Antibody variants against a staphylococcal Rho N-terminal domain protein

The target is a Rho termination factor N-terminal domain-containing protein from Staphylococcus. Its site spans strands, loops and a helix, with charged, polar and hydrophobic side chains.

Target sequence: MTLYKVEVQFLDGQDDNHLYKIGDIYPRVGIKPTQKRIEELSSDNNRRNVVAISKLDLNKLKLSELRELAEQRGIDDVSTRKKVDLIEALEGAK

Starting antibody Fv: VH: EVQLVQSGAEVKKPGESLKISCKGSGYDFELWAIGWVRQMPGKGLEWMGMISPDTDKTYYSEKFKVQVTISADKSISTAYLQWSSLKASDTAMYYCARADVGFSGEIDYWGQGTLVTVSS VL: DIVMTQTPLSLSVTPGQPASISCRSSQSLTQGDILNVLHWYLQKPGQSPQLLIYENSKLESGVPDRFSGSGSGTDFTLKISRVEAEDVGVYYCMQSLQRPKTFGQGTKVEIK

Predicted complex (target, then binder):
């Protein structure tokens, strides 16, 4: 699962009006958006003419940032995992 | 062009069932919510609830939660509002309306309305 | 539920004069710095409601620029710079922050 950084605040009506703030991670744990939804939010071809989410490149994060993100998303043993293992877990987390 | 076309006016008696429809066209039906809004004679607008056709999730205003059922058939781009037993107090205009689920949740297109008259 | 209170409930306006409608919410509708979930609708006589303004101040396509919206927090205003005959009807504010969505009581605008 690709993770995205929220660039513009929005209410996700497909997720019970969950408020995404700038800097949040999209999607939140437990949500599986459709490809059409991702395209709507990740391009400016939408009703707001804005790019609301951008792909988060996990390989560019520092180990400390990956551990913080993994902990926030409920991944166990973050302090003992290597960078590659954290990235695999984050992309596999549902 | 985005259109929401509702079924025609209904004259019913108390205790009868009713299912009215709202057919969407000109857009991707699954990407938008369909809401239902009641307007009693001479009164304002009341949001009754909505359905997200991609997930079939429904939300009801508490006032309407046990009064009506909202459903959709995405294969024919149609949403429904249904009563199992009408009351005279259900006499009203009923609008379906398309609601944004992507950003701010505004309602941007409305059906023409279905007048429901319930009298003995 | 978020309660939306409009004032006045009725306006009688001379053609060409300005009009102003207030909408107050029972809790703040401003989320962060830039997202407002307050929208304005017009229901002309015998017609379905139509969207005029979304997100407080953004004009819907096809809406004349004599309409404007402003406000934040709990206080919002719709202004019509010069009322025309086609502007008669009932104006509603609506919040979309929380479910259920809720409308104001409506403001009836008439030409005198």
């Amino acid at each position: 699962m690709t993770l995205y950084k929220v660039e513009v605040q929005f209410l996700d009506g497909q997720d019970d009006n969950h408020l995404y703030k700038i800097g949040d991670i999209y999607p939140r744990v437990g949500i599986k958006p459709t490809q059409k939804r991702i395209e709507e939010l990740s391009s400016d071809n939408n009703r707001r003419n804005v790019v609301a989410i951008s792909k988060l490149d996990l390989n560019k994060l520092k180990l400390s940032e990956l551990r913080e993100l993994a902990e926030q998303r409920g991944i166990d043993d973050v302090s003992t995992r290597k960078k590659v293992d954290l990235i695999e877990a984050l992309e596999g987390a549902k | 062009e985005v259109q929401l076309v509702q079924s025609g006016a209904e004259v019913k008696k108390p205790g009868e069932s009713l299912k009215i429809s709202c057919k969407g066209s000109g857009y991707d039906f699954e990407l938008w919510a369909i809401g239902w809004v009641r307007q009693m004679p001479g009164k304002g607008l009341e949001w009754m609830g909505m359905i997200s056709p991609d997930t079939d999730k429904t939300y009801y205003s508490e006032k309407f939660k046990v009064q009506v059922t909202i459903s959709a058939d995405k294969s024919i781009s149609t949403a429904y509002l249904q009563w199992s037993s009408l009351k005279a107090s259900d006499t009203a205009m009923y609008y379906c309306a398309r609601a944004d689920v992507g950003f701010s949740g505004e309602i941007d297109y409305w059906g023409q309305g279905t007048l429901v008259t319930v009298s003995s | 539920d978020i309660v939306m209170t409009q004032t006045p409930l009725s306006l009688s306006v001379t053609p060409g004069q300005p009009a102003s409608i207030s909408c107050r919410s029972s809790q703040s509708l401003t989320q962060g710095d830039i997202l407002n979930v307050l929208h304005w609708y017009l229901q002309k006589p015998g017609q379905s409601p139509q969207l005029l303004i979304y997100e407080n101040s953004k004009l819907e396509s096809g809406v004349p620029d004599r309409f404007s919206g402003s406000g934040s927090g709990t206080d919002f205003t719709l202004k019509i710079s010069r009322v025309e005959a086609e502007d008669v009807g009932v104006y509603y504010c609506m919040q979309s922050l929380q479910r259920p969505k809720t409308f104001g009581q409506g403001t009836k605008v008439e030409i005198k």

H: and L: mark the antibody's heavy and light chains, each numbered sequentially, and target residues have no prefix. All structures and binding outcomes here are computed, not measured. Each variant is built on and compared with the baseline, the best design so far.

1. Q: In CDR-H3, H:V101 touches G13 and Q14, and its backbone hydrogen-bonds to G13 and R37. H:F103 pairs backbones with L11 and lies against L41, N46 and R48. What does H:V101T/H:F103W do?

A: It ranks about the same, and the baseline stays. Tryptophan adds F10, V50, A52 and a hydrogen bond to E40, while threonine keeps only G13, and H:D100 loses its salt bridge to R48. Gains and losses may cancel.

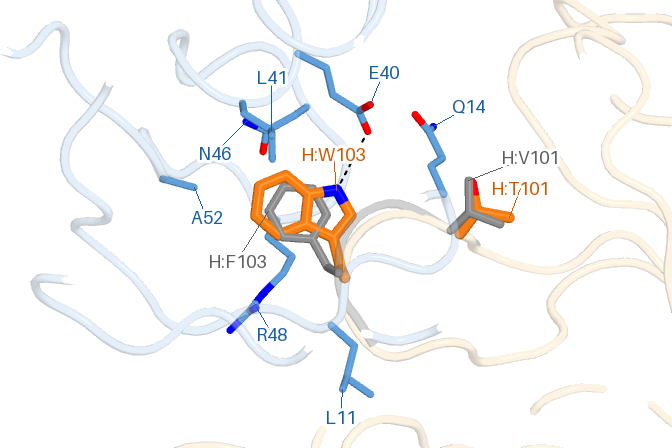
H:V101T/H:F103W near L11, Q14, E40, L41 and R48, with old side chains gray, new ones orange and target residues blue. Only one of the repeated predictions is pictured each time, with dashes for its possible hydrogen bonds; the text goes by what most predictions agree on, which may be fewer bonds.

2. Q: L:E55 in CDR-L2 forms a salt bridge with R48. How does L:E55R fare?

A: Predicted affinity is far lower, and the change is dropped. No reliable pose emerges, but replacing an acid with a positive charge beside R48 probably turns attraction into repulsion.

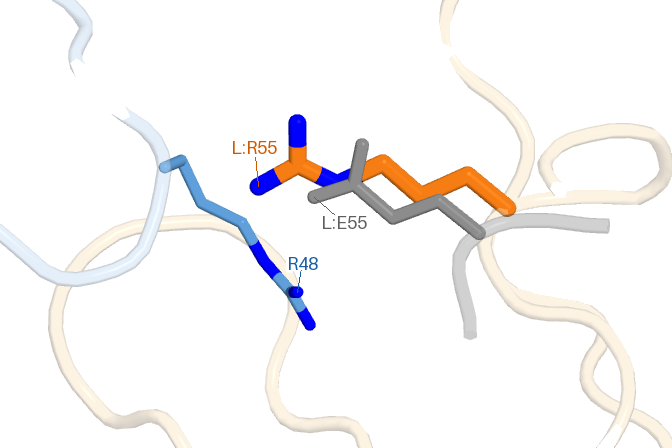
L:E55R with target residue R48.

3. Q: H:F103 rests against L41, N46 and R48 and bonds to the L11 backbone. What follows from H:F103S?

A: The variant ranks far worse, so phenylalanine stays. The modelled complex is too uncertain to assign contacts. Small, polar serine presumably cannot fill the space that the aromatic ring occupies.

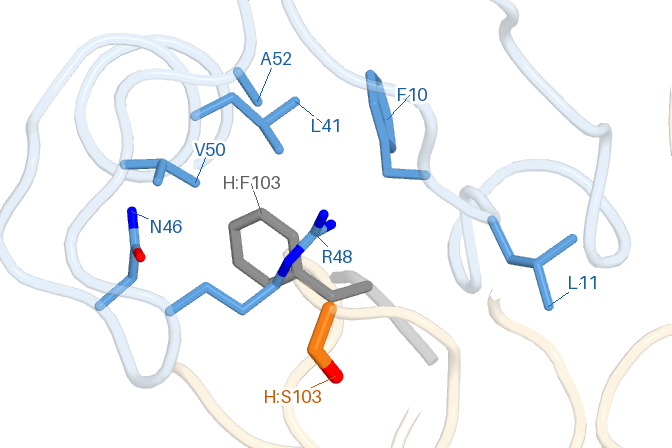
H:F103S among F10, L11, L41, N46, R48, V50 and A52.

4. Q: H:Y59 in CDR-H2 has no consistent contact with the target. Does H:Y59T matter?

A: It ranks better and becomes the baseline. Threonine makes no lasting contact either. Elsewhere, H:E106 settles against R47 and H:D100 loses its salt bridge to R48. These shifts do not clearly explain the gain.

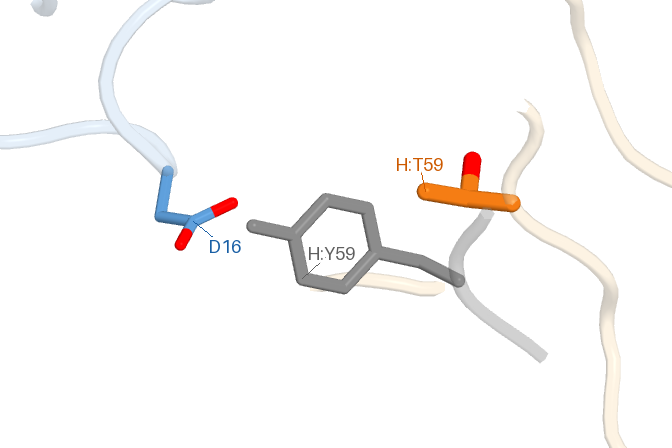
H:Y59T with target residue D16.

5. Q: H:S52 in CDR-H2 has no regular target partner, and H:G102 in CDR-H3 only grazes F10, L11, R37, E40 and L41. What is the effect of H:S52D/H:G102V?

A: The pair is predicted to stabilize the complex, and both changes carry forward. Valine nestles against R37, E40 and L41, plausibly filling space beside the helix, while aspartate brushes Q14. H:D54 now touches and hydrogen-bonds to T34, and H:D100 no longer sits near the like-charged E40, although H:K57 loses a salt bridge to D16. Neither change can be credited alone.

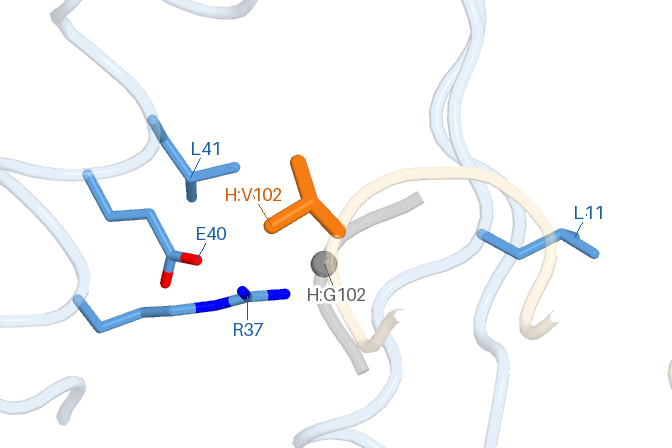
H:G102V beside L11, R37, E40 and L41.

6. Q: H:W32 in CDR-H1 lies against R47, and L:E55 pairs with R48. How does H:W32S/L:E55W compare?

A: Predicted affinity is lower, and the baseline holds. Serine scarcely reaches R47, and the new tryptophan contacts R48 without balancing its charge. The L:E60 salt bridge to R47 and H:D54 packing against T34 also disappear. Together these losses probably outweigh the relief of L:K58 no longer being near the like-charged R48.

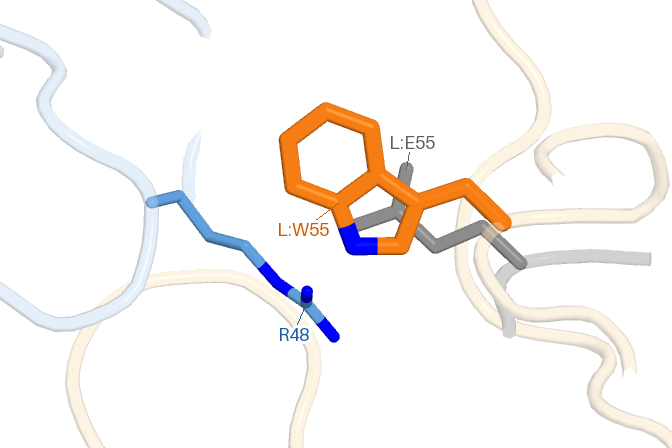
L:E55W with target residue R48.

7. Q: The backbone of H:V101 hydrogen-bonds to G13 and R37. What happens with H:V101P?

A: It ranks worse and is set aside. Proline keeps the G13 bond but not the R37 bond. The L11 backbone bond moves from H:F103 to H:V102, which also meets F10, while H:D100 gains R47 and L:Y54 leaves R48. Proline's rigid ring may force the loop into a less suitable shape.

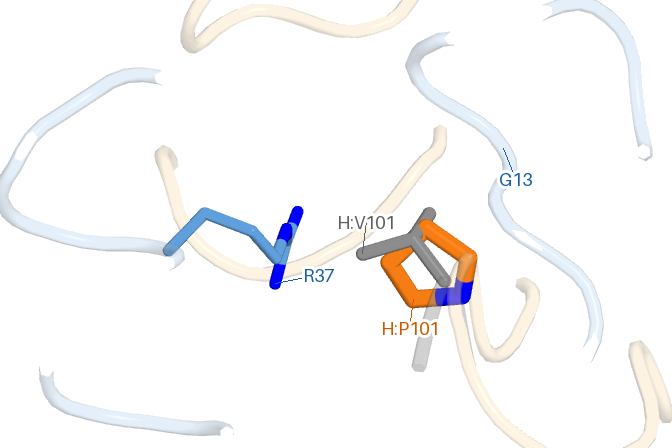
H:V101P with G13 and R37.

8. Q: H:W32 contacts R47, while H:F103 in this baseline bonds to L11 and touches N46, R48, V50 and A52. Where does H:W32D/H:F103Y rank?

A: It ranks worse, so neither change is kept. Both the new aspartate and H:D100 form salt bridges with R47, but L:E60 loses its own. Tyrosine contacts only F10 and R48, and the L11 bond passes to H:V102. The added hydroxyl may unseat the ring, though losing tryptophan could also contribute.

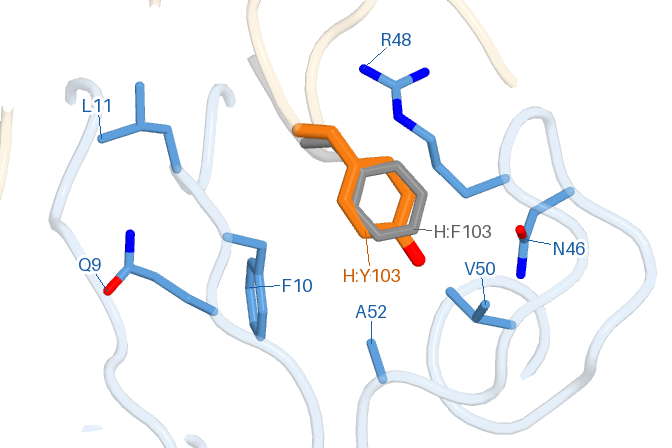
H:F103Y among F10, L11, N46, R48, V50 and A52.

9. Q: H:D52 brushes Q14, and L:G32 in CDR-L1 lightly touches Q9 and K21. What does H:D52S/L:G32E do?

A: It is predicted to destabilize the complex greatly and is discarded. Glutamate gains a salt bridge with K21, but serine has no stable contact and H:D54 loses its hold on T34. That hold arrived with H:D52, suggesting that this aspartate helps position CDR-H2. Replacing a flexible glycine may carry its own cost.

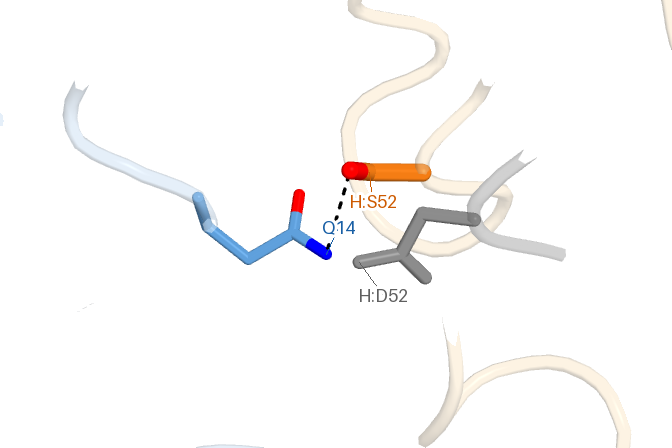
H:D52S with target residue Q14.

10. Q: H:D28 in CDR-H1 forms a salt bridge with K36, and H:V101 bonds to G13 and R37. How does H:D28N/H:V101P fare?

A: Predicted affinity is much lower, leaving the baseline in place. Neutral asparagine lets go of K36, and proline again loses R37 as H:V102 picks up F10 and L11. H:D100 regains its salt bridge to R48. The drop exceeds that of H:V101P alone, which suggests that the charge pair with K36 matters.

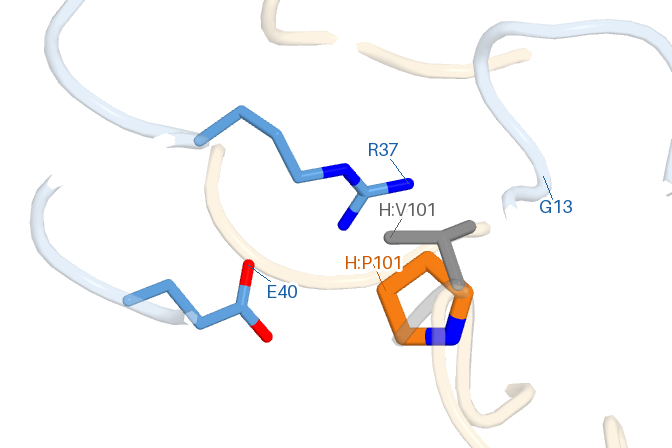
H:V101P with G13, R37 and E40.

11. Q: H:T55 in CDR-H2 sits against Q14, and L:I34 in CDR-L1 just reaches Q9. What comes of H:T55I/L:I34G?

A: Predicted affinity is higher, making this the new baseline. H:I55 still packs against Q14, while glycine has no persistent contact. The larger nonpolar side chain may cover Q14 better, or glycine may relax CDR-L1, but the paired changes leave this open.

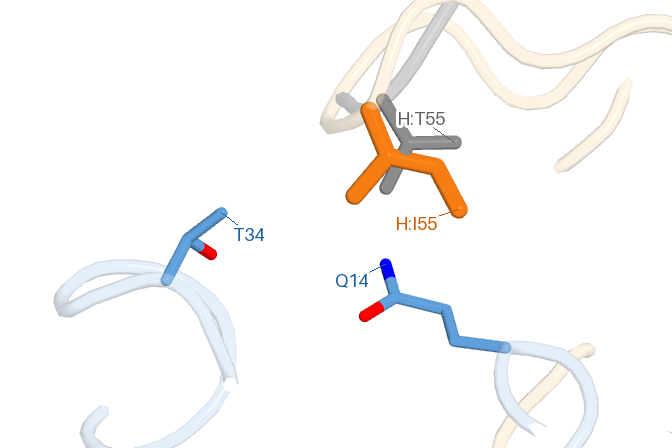
H:T55I with Q14 and T34.

12. Q: H:D108 in CDR-H3 lies against R47 in a salt bridge, and L:E55 pairs with R48. What is the effect of H:D108V/L:E55F?

A: The variant ranks far worse and is dropped, with no dependable pose to inspect. Hydrophobic side chains cannot replace either salt bridge, so poorer charge compensation of the adjacent arginines is the likely cause.

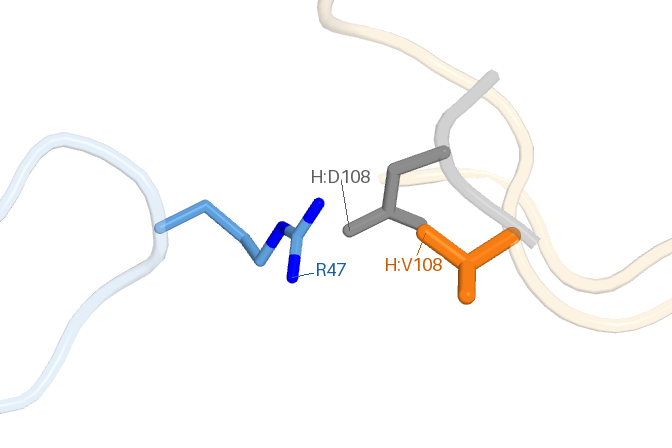
H:D108V with target residue R47.

13. Q: H:I55 rests against Q14. How does H:I55S compare?

A: This single change is predicted to destabilize the complex strongly, so isoleucine remains. Serine hardly meets Q14, and packing also fades between H:D52 and Q14 and between H:V101 and G13. Alongside the threonine and isoleucine designs, this suggests that the position benefits from nonpolar bulk.

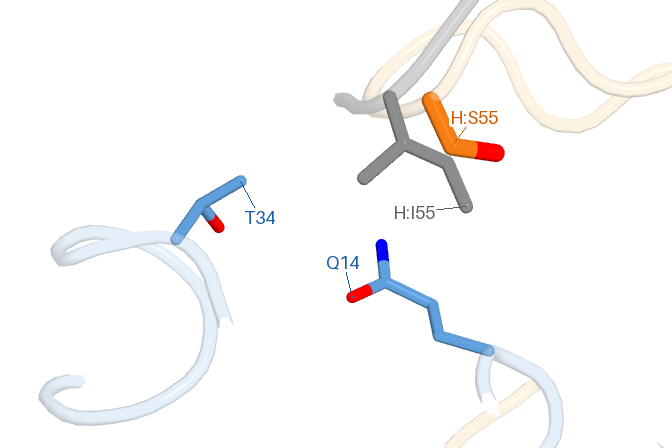
H:I55S with Q14 and T34.

14. Q: H:D54 in CDR-H2 hydrogen-bonds to Q14 and T34, and H:E106 in CDR-H3 forms salt bridges with R47 and R48. What follows from H:D54L/H:E106D?

A: Predicted affinity is lower, and neither change is retained. Leucine trades the hydrogen bonds for contact with K36 and R37, while the shorter acid reaches only R47. H:E30 stops packing against K36. New contacts from H:D100 and L:Y54 to R47, and from H:F103 to F10, apparently fail to make up the difference.

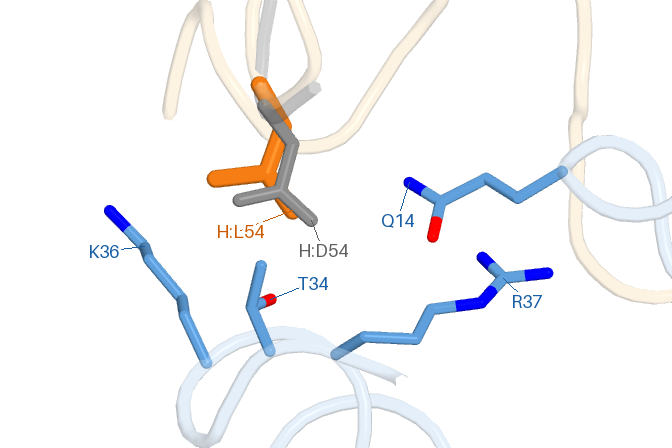
H:D54L near Q14, T34, K36 and R37.

15. Q: L:Q98 in CDR-L3 makes glancing contact with N17. Does L:Q98R matter?

A: Predicted affinity is essentially unchanged, and the baseline stands. Arginine finds no consistent partner, so this side chain probably contributes little to the interface.

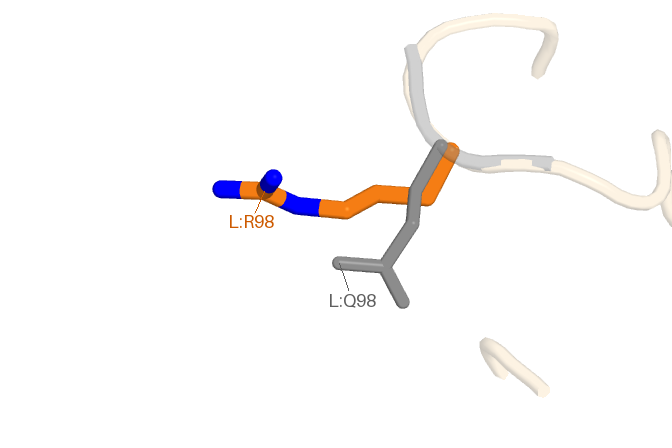
L:Q98R, with no target residue near enough to draw.

The best design overall is variant 11, which carries H:S52D/H:T55I/H:Y59T/H:G102V/L:I34G. It ranks far better than the start, and its interface is predicted with confidence.

Final sequence: VH: EVQLVQSGAEVKKPGESLKISCKGSGYDFELWAIGWVRQMPGKGLEWMGMIDPDIDKTTYSEKFKVQVTISADKSISTAYLQWSSLKASDTAMYYCARADVVFSGEIDYWGQGTLVTVSS VL: DIVMTQTPLSLSVTPGQPASISCRSSQSLTQGDGLNVLHWYLQKPGQSPQLLIYENSKLESGVPDRFSGSGSGTDFTLKISRVEAEDVGVYYCMQSLQRPKTFGQGTKVEIK

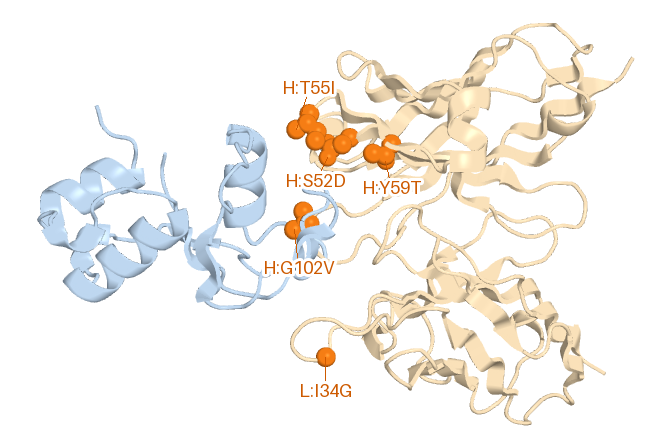
The final complex, with the target pale blue, the antibody pale orange and side chains that differ from the start as orange spheres.

The predictions favor acids facing this target's basic residues: H:E106, H:D108, L:E55 and L:E60 around R47 and R48, and H:D28 at K36. They also favor aromatic H:W32 against R47 and a hydrophobic CDR-H3 tip. There, H:V101 and H:F103 pair backbones with G13 and L11, H:V102 meets the helix, and the H:F103 ring lies against N46, R48 and V50. Tryptophan is tolerated in place of that ring, at least alongside H:V101T. Around Q14 and T34, the preferred combination is bulky H:I55 with hydrogen-bonding H:D52 and H:D54.

The predictions disfavor reversing or removing the acids facing R47 and R48, serine in place of H:F103 or H:I55, and proline in place of H:V101. A new salt bridge does not ensure higher predicted affinity when established contacts are lost along the way.